The target is a DUF2442 domain-containing protein from the bacterium Spirosoma, or possibly one domain of it.

Target sequence: MTSLENNIVDKPATDPVDQLILERGLRIKQLFFSVEMDRMLILLTNGNVLNLRLSQYERLKNATSVQLLQYSLIGNGIAVSWDELDEDLSLKGFIKQAALTNAVRQLEVAV

Starting nanobody (VHH), numbered sequentially along the chain: DVQLVESGGGLVQAGGSLRVSCAASGRTLRDYAMGWFRQAPGKEREFVAAILWRFNETYYADSVKGRFTISRDSAKNTVYLQMNSLKPEDTAVYYCAAGRLDDVGLPSEPGQYAYWGQGTQVTVSS

Folding the sequences together gives this model.
Amino acid sequence: MTSLENNIVDKPATDPVDQLILERGLRIKQLFFSVEMDRMLILLTNGNVLNLRLSQYERLKNATSVQLLQYSLIGNGIAVSWDELDEDLSLKGFIKQAALTNAVRQLEVAV
Amino acid sequence: DVQLVESGGGLVQAGGSLRVSCAASGRTLRDYAMGWFRQAPGKEREFVAAILWRFNETYYADSVKGRFTISRDSAKNTVYLQMNSLKPEDTAVYYCAAGRLDDVGLPSEPGQYAYWGQGTQVTVSS
Repeated sequence: MTSLENNIVDKPATDPVDQLILERGLRIKQLFFSVEMDRMLILLTNGNVLNLRLSQYERLKNATSVQLLQYSLIGNGIAVSWDELDEDLSLKGFIKQAALTNAVRQLEVAV
Repeated sequence: DVQLVESGGGLVQAGGSLRVSCAASGRTLRDYAMGWFRQAPGKEREFVAAILWRFNETYYADSVKGRFTISRDSAKNTVYLQMNSLKPEDTAVYYCAAGRLDDVGLPSEPGQYAYWGQGTQVTVSS
């Protein structure tokens, strides 16, 4: 993941992800995994679900189901940590990854 | 116990730049949110920027987005606020704050930060 927030002097009118988190209080409620299907599902407090691939996360892709279930929610779900996997991921990061994946898929669709 | 010391305040002309720093001591900041708040005379303290140390993830008030950058230096246990394109309305005392990530559910809320610095004065002349 490339850090965009510290390297760019840019003035967007609104950052909708920041609004969701800061103004609307959007949080991670729970995570679900399927190692066999290479899936991580992020249930959010507004009922929506982010669908991500475990293989996109270097320290999660080879983890067992037991290891994946040993996560902790940080800040009431603003982030998640796997201490044994040395992985820390934020809700903002999950949203950006999901949006990037969808954008790339749309660009790759031919006929 | 976390102790915070701000520095780098001063007088600057409108349109100029200034960098304020917040050195932390007592504990590592891995499990902390760090925030900058400011208070102008006669006004309530307002949120400026925050960083979630573990994730290097930043949040900004709309009034400073695009002009201010919060950053961290883990080796120096220090948080910075780079302020560009300064305006007279940015004049205030700038406070550094720290709170545990488990306690800071809303980074813009000052009541969720347990530790505060003494503040550093920033004055922007027209």

The site on the target combines helix residues (D18, Q19, I21, L22, E23, K92), strand residues (I74, I78, A79, D88, L89, S90) and loop residues (D15, R27, G75, N76). All structures and outcomes here are computed by structure prediction, not measured, and real binding may differ. Every mutation is in the nanobody, and each variant is built on and compared with the running best, initially the starting design.

Q: In CDR2, R54 forms salt bridges with target D83 and D88 and a hydrogen bond to S81, while F55 lies against target A79, D88, L89 and S90. In CDR3, L106 rests on target L22. What does R54V+F55L+L106V do?

A: Computed binding goes down, and no reliable pose emerges. Valine cannot form salt bridges and all three side chains shrink, but the blame cannot be divided.

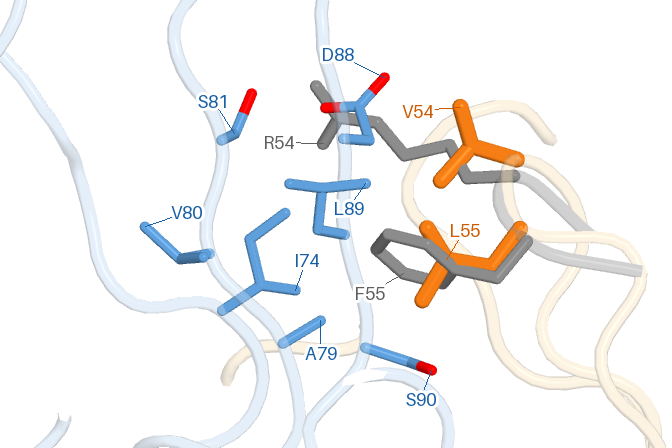
F55L and R54V near target S81, D88 and S90, with old side chains gray, new ones orange and target residues blue. Dashes in these pictures mark polar contacts in a single prediction; only those that persist from model to model count as bonds in the text.

Q: R30 in CDR1 pairs with target D88, Y59 in CDR2 packs against target I21 and L22, and L106 also meets L22. How does R30Y+Y59W+L106V fare?

A: It scores below the running best, with its placement uncertain. The lost charge, the larger ring or the shorter side chain at 106 could each contribute.

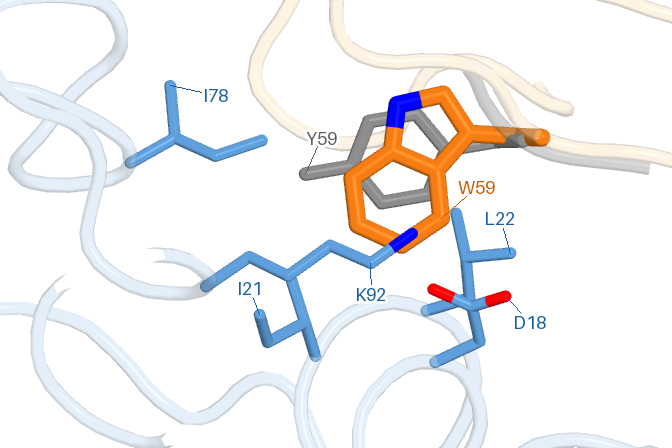
Y59W beside target I21, L22 and K92.

Q: Y59 covers target I21 and L22. In CDR3, L101 packs against target I74 and shares a backbone hydrogen bond with G75, while D102 only grazes target L73, I74 and G75. What about Y59M+L101W+D102Q?

A: The combination is predicted to be very harmful, and its contacts cannot be trusted. Methionine lacks tyrosine's flat face, and tryptophan may crowd the strand, though neither is tested alone.

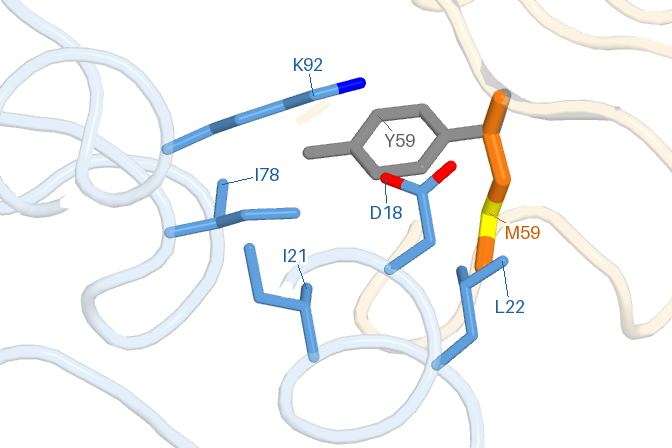
Y59M near target I21 and L22, with the variant laid onto the earlier pose.

Q: G105 in CDR3 hydrogen bonds to target R27 through its backbone. What happens with G105Y?

A: Computed binding falls, and no dependable pose remains. Tyrosine keeps the same backbone atoms, so the likelier trouble is its bulk or a change in the loop's shape.

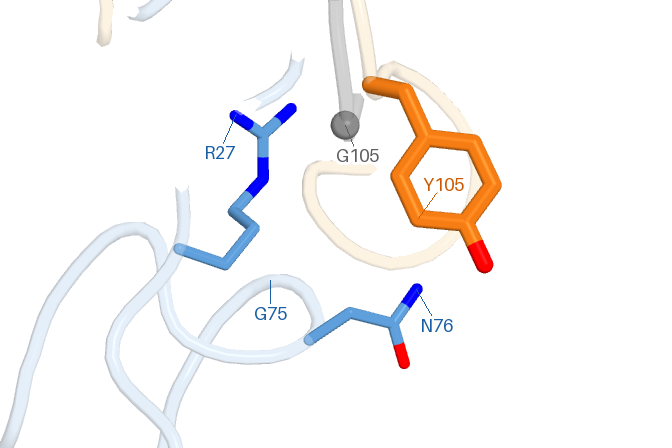
G105Y beside target R27, G75 and N76.

Q: E57 in CDR2 hydrogen bonds to target S90 and lies against K92. What follows from E57I?

A: The variant scores far below the running best and has no clear placement. Isolatedly swapping in isoleucine removes a hydrogen bond acceptor and a negative charge beside the target's lysine, which probably explains the drop.

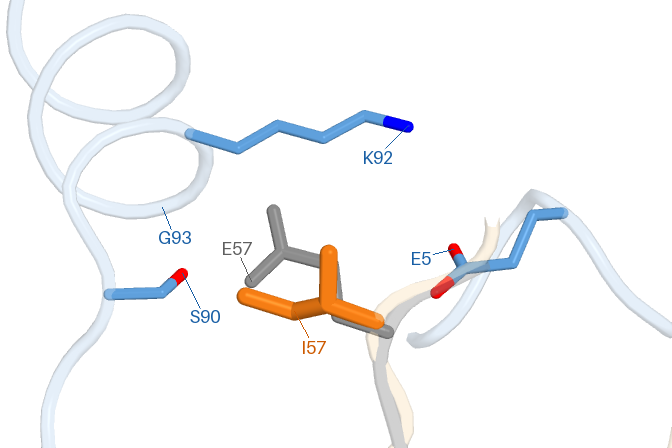
E57I near target S90 and K92, overlaid on the earlier pose.

Q: R54 reaches target S81, D83 and D88. How does R54S compare?

A: Computed binding drops sharply, leaving the pose in doubt. Serine is polar but short and neutral, so this acidic patch seems to need more than a hydrogen bonding group.

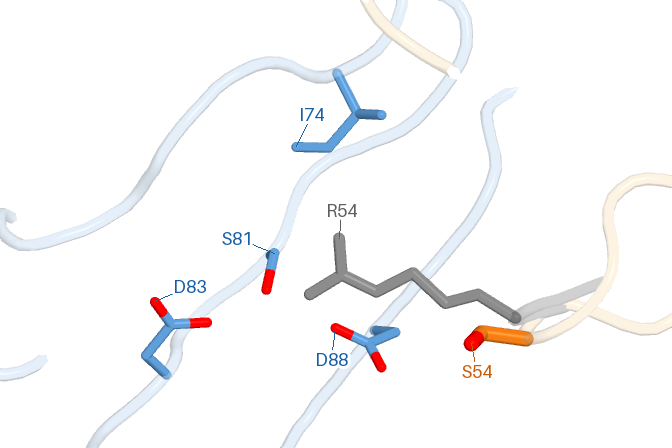
R54S near target S81, D83 and D88, placed on the earlier pose.

Q: F55 covers target A79 and D88 through S90, L101 meets target I74 and G75, and D102 brushes the same stretch. What is the effect of F55Y+L101Q+D102L?

A: It is predicted to be strongly harmful, with no trustworthy pose. Polar groups enter two hydrophobic contacts, where burying them may be costly, but the change at 102 could matter too.

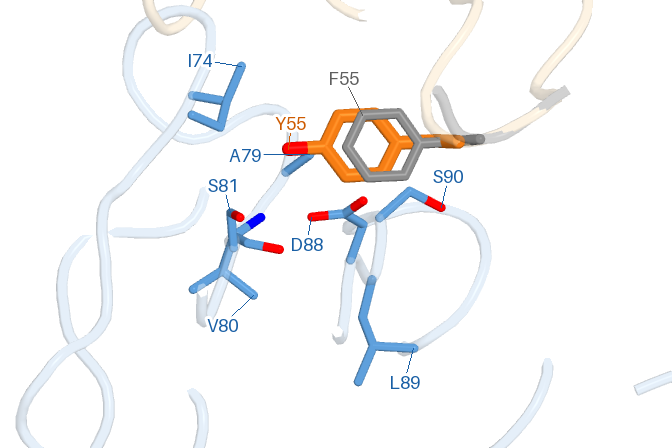
F55Y near target A79, D88, L89 and S90, superimposed on the earlier pose.

Q: Y59 lies across I21 and L22 on the target's helix. Where does Y59T land?

A: Below the running best, and without a settled pose. Threonine is probably too short to cover the hydrophobic surface that the ring reaches.

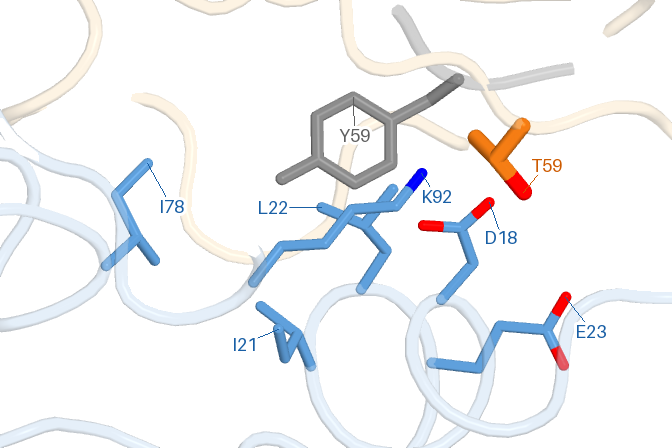
Y59T beside target D18, I21 and L22.

Q: Again F55 sits on the target strands around A79 and L89, L101 on target I74, and D102 loosely beside G75. What does F55G+L101Y+D102Y do?

A: Computed binding goes down, and the placement is unreliable. Glycine gives up the whole packing surface at 55, and two new rings in CDR3 evidently do not compensate; they may add strain of their own.

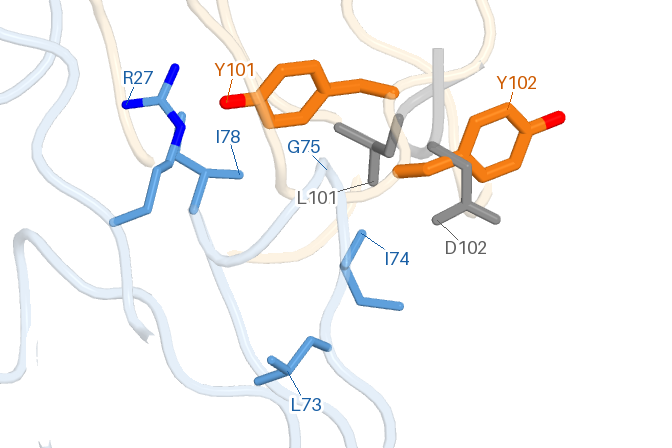
D102Y and L101Y near target I74 and G75, laid onto the earlier pose.

Q: Within CDR2, R54 pairs with target D83 and D88, F55 packs near target L89, and Y59 rests on target I21 and L22. What comes of R54H+F55H+Y59S?

A: The set is predicted to be harmful, and no firm pose is found. Histidine is mostly uncharged at neutral pH and serine is small, so both charge pairing and hydrophobic cover plausibly suffer.

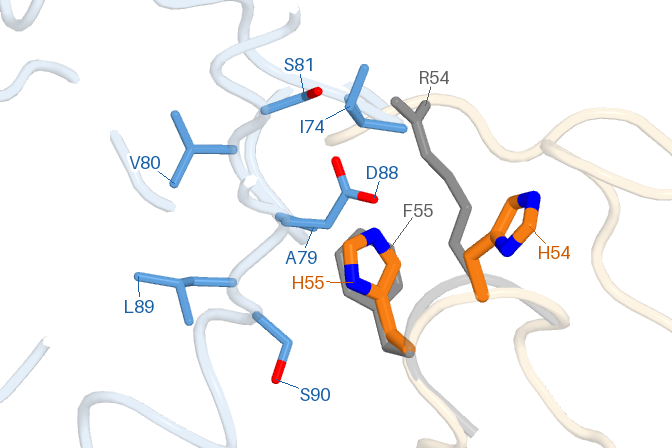
F55H and R54H near target S81, D88 and L89, overlaid on the earlier pose.

Q: R30 makes a salt bridge from CDR1 to target D88. What about R30A?

A: This variant scores below the running best, its pose uncertain. Alanine cannot make that bridge, which suggests that the arginine helps in this design.

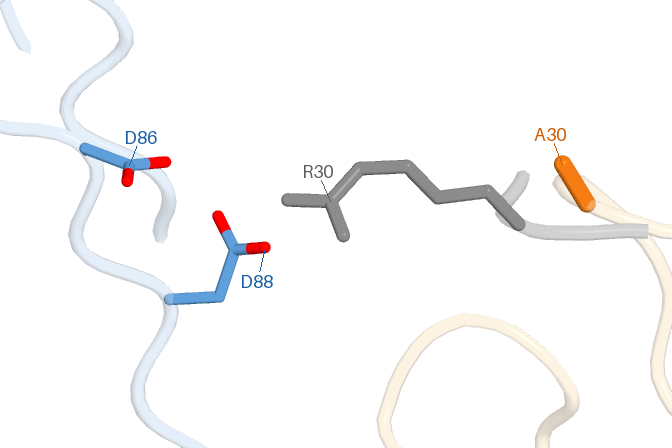
R30A beside target D86 and D88.

Q: R30N puts a neutral amide in place of that same partner of target D88. How does it fare?

A: Computed binding declines, again with no dependable contacts. Together with alanine, this suggests that arginine's charge or reach matters, and that polarity alone is insufficient.

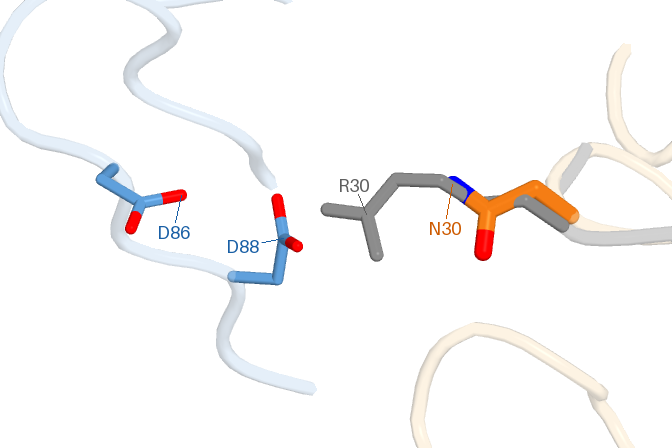
R30N beside target D86 and D88.

Q: N56 in CDR2 has no consistent target contact, Y59 packs on target I21 and L22, and L101 meets target I74 and G75. What does N56S+Y59F+L101F bring?

A: A large fall in computed binding, with no reliable pose. The old contacts do not explain its size. Tyrosine's hydroxyl, the fit at 101 or the shape of CDR2 might be involved.

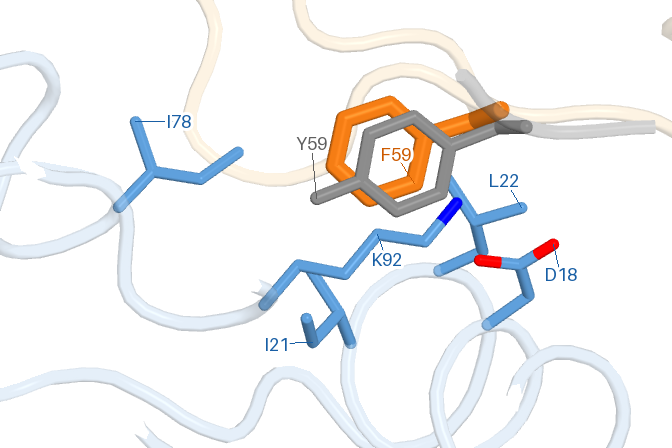
Y59F beside target D18, I21, L22 and K92.

Q: E57 hydrogen bonds to target S90 and touches K92. What happens with E57D?

A: Computed binding goes up, and this variant becomes the running best. D57 keeps both contacts, so they alone do not explain the gain. A shorter acid may hold the same partners with less flexibility, and retaining the carboxylate fits the loss seen with isoleucine.

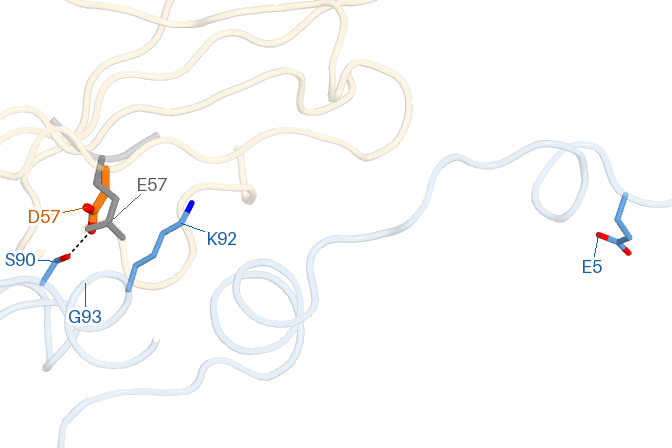
E57D beside target S90 and K92.

Q: In the running best, R54 contacts target S81 and D88, D57 meets target S90 and K92, and D102 hydrogen bonds to the backbone of target G75. What about R54E+D57I+D102K?

A: It scores far below the running best and has no credible pose. Glutamate probably repels target D88, and isoleucine at 57 is already costly alone. The lysine's part is unknown.

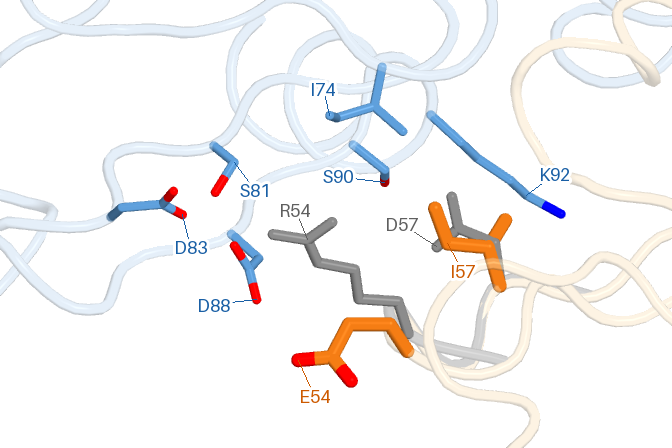
R54E and D57I near target D88, S90 and K92, placed on the earlier pose.

Q: In CDR2, L52 packs against target I78, D57 bonds to target S90, and the backbone of T58 bonds to target K92. How does L52V+D57Y+T58H compare?

A: It is predicted to be harmful, with the placement unresolved. Losing the acid at 57 is a likely cause, although valine may also fall short of I78 and histidine may disturb the backbone.

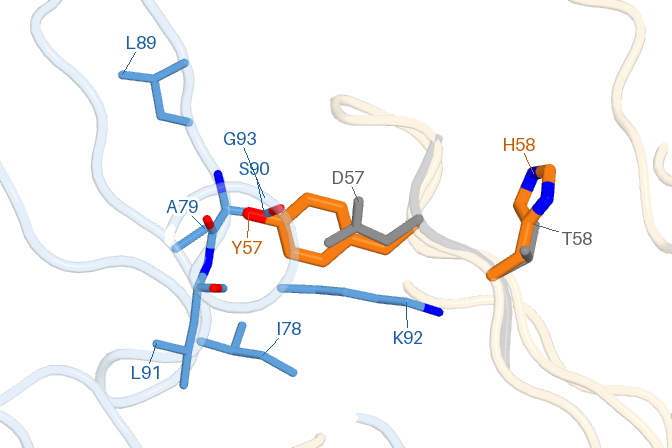
D57Y and T58H near target S90 and K92, superimposed on the earlier pose.

Q: R54 hydrogen bonds to target S81, and both packs and forms a salt bridge with target D88. What does R54K do?

A: The variant scores above the running best and replaces it. K54 keeps both interactions with D88, while the S81 bond goes, as does the packing of nanobody L101 on target I74. The contacts do not explain why lysine does better. Still, every variant without a firm positive charge here has fared worse, which points to the D88 pairing as the important feature.

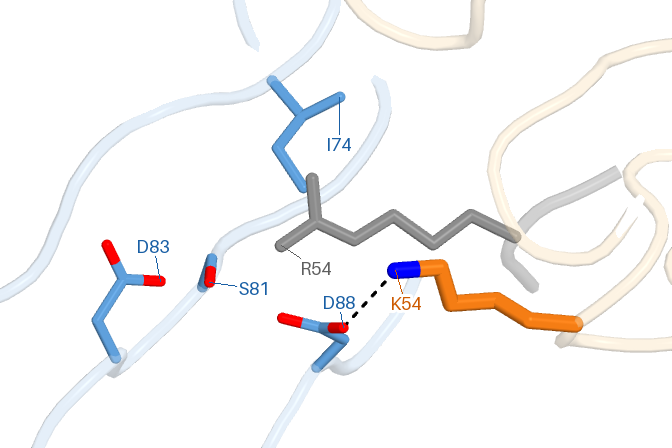
R54K beside target S81, D83 and D88.

Q: In CDR3, the backbone of G105 bonds to target R27, L106 rests on target L22, and P107 touches both L22 and I78. What is the effect of G105P+L106E+P107L?

A: Computed binding rises, and all three mutations are carried forward. P105 keeps the R27 bond and adds packing on target N76. E106 only skims L22 and R27, and L107 packs on I78. Elsewhere, nanobody L101 regains target I74 and D102 bonds to the G75 backbone again. Moving the proline may set the loop in a better shape, with its compact ring fitting where tyrosine's apparently does not, but no single mutation can be credited.

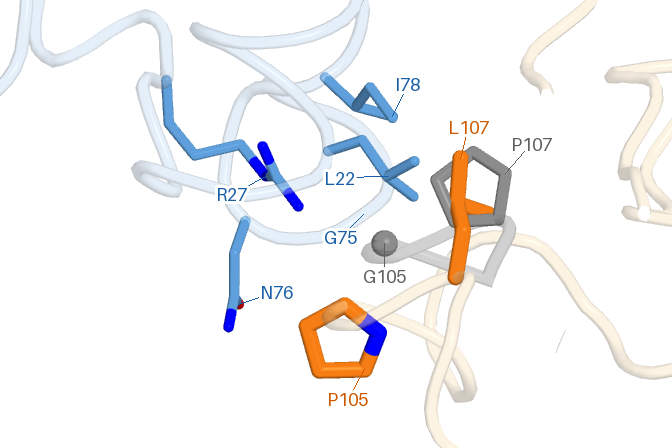
G105P and P107L among target L22, R27, N76 and I78.

Q: M34 in CDR1 makes no consistent target contact. In CDR3, D102 bonds to the backbone of target G75, and S108 lightly touches target L22. What comes of M34V+D102R+S108L?

A: The set is predicted to be helpful and becomes the running best. L108 packs on target L22 and E23, R102 only grazes I74 and G75, and V34 still has no steady contact. Nearby, nanobody P105 gains target G75, E106 forms a salt bridge with target R27, and L107 reaches L22. Better cover of the helix is a plausible reason, though the three effects cannot be separated.

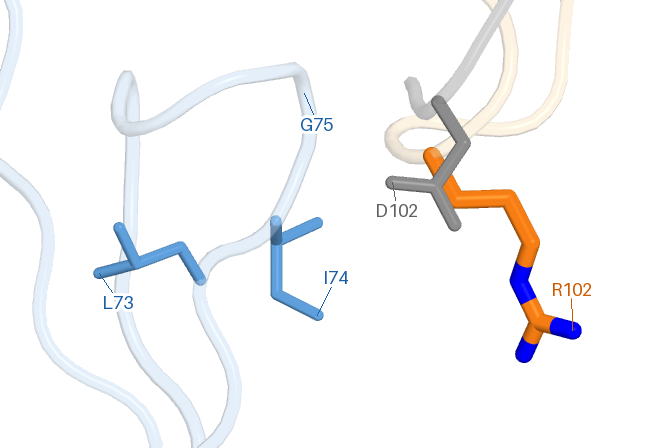
D102R beside target L73, I74 and G75.

The best design overall carries M34V+R54K+E57D+D102R+G105P+L106E+P107L+S108L. Its computed binding is far above that of the starting design, and its interface is predicted with confidence.

Final sequence: DVQLVESGGGLVQAGGSLRVSCAASGRTLRDYAVGWFRQAPGKEREFVAAILWKFNDTYYADSVKGRFTISRDSAKNTVYLQMNSLKPEDTAVYYCAAGRLRDVPELLEPGQYAYWGQGTQVTVSS

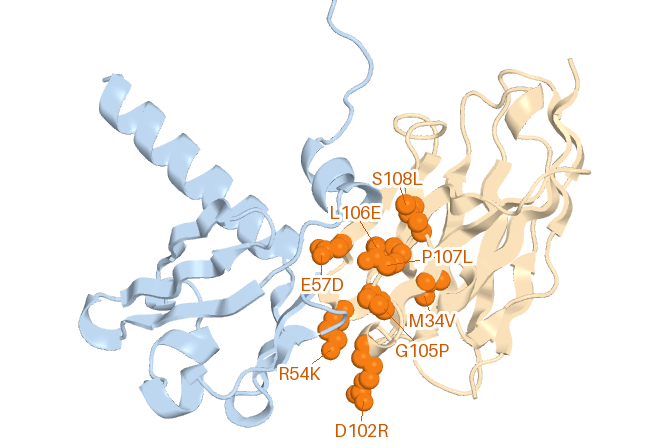
The final complex, with the target pale blue, the nanobody pale orange and side chains that differ from the start as orange spheres.

What, then, does this target want? The predictions favor matched charges around a hydrophobic center. In CDR2, the clearest preferences are a positive side chain at 54 facing target D88, with lysine ahead of arginine, and an acid at 57 beside target S90 and K92, with aspartate ahead of glutamate. The backbone of nanobody T58 also holds target K92, and framework K65 pairs with target D18. R30 is favored in the starting design, although its salt bridge is not among the final contacts.

For packing, the favored design keeps F55 on target A79 and D88 through S90, Y59 on target I21 and L22, and L52 and L101 on target I78, with L101 also covering I74. Of these positions, only 59 is tested alone. Framework F47 and CDR3 L107 and L108 gather on target L22, while P105 and E106 engage target R27; these CDR3 choices are supported as groups.

The predictions argue against a neutral or acidic residue at 54, a hydrophobic one at 57, a small one at 30 or 59, and tyrosine at 105. Every variant that replaces F55 or L101 also scores lower, though always alongside other mutations. Framework D62 remains close to the like charge of target E23, and whether relieving that would help is untested.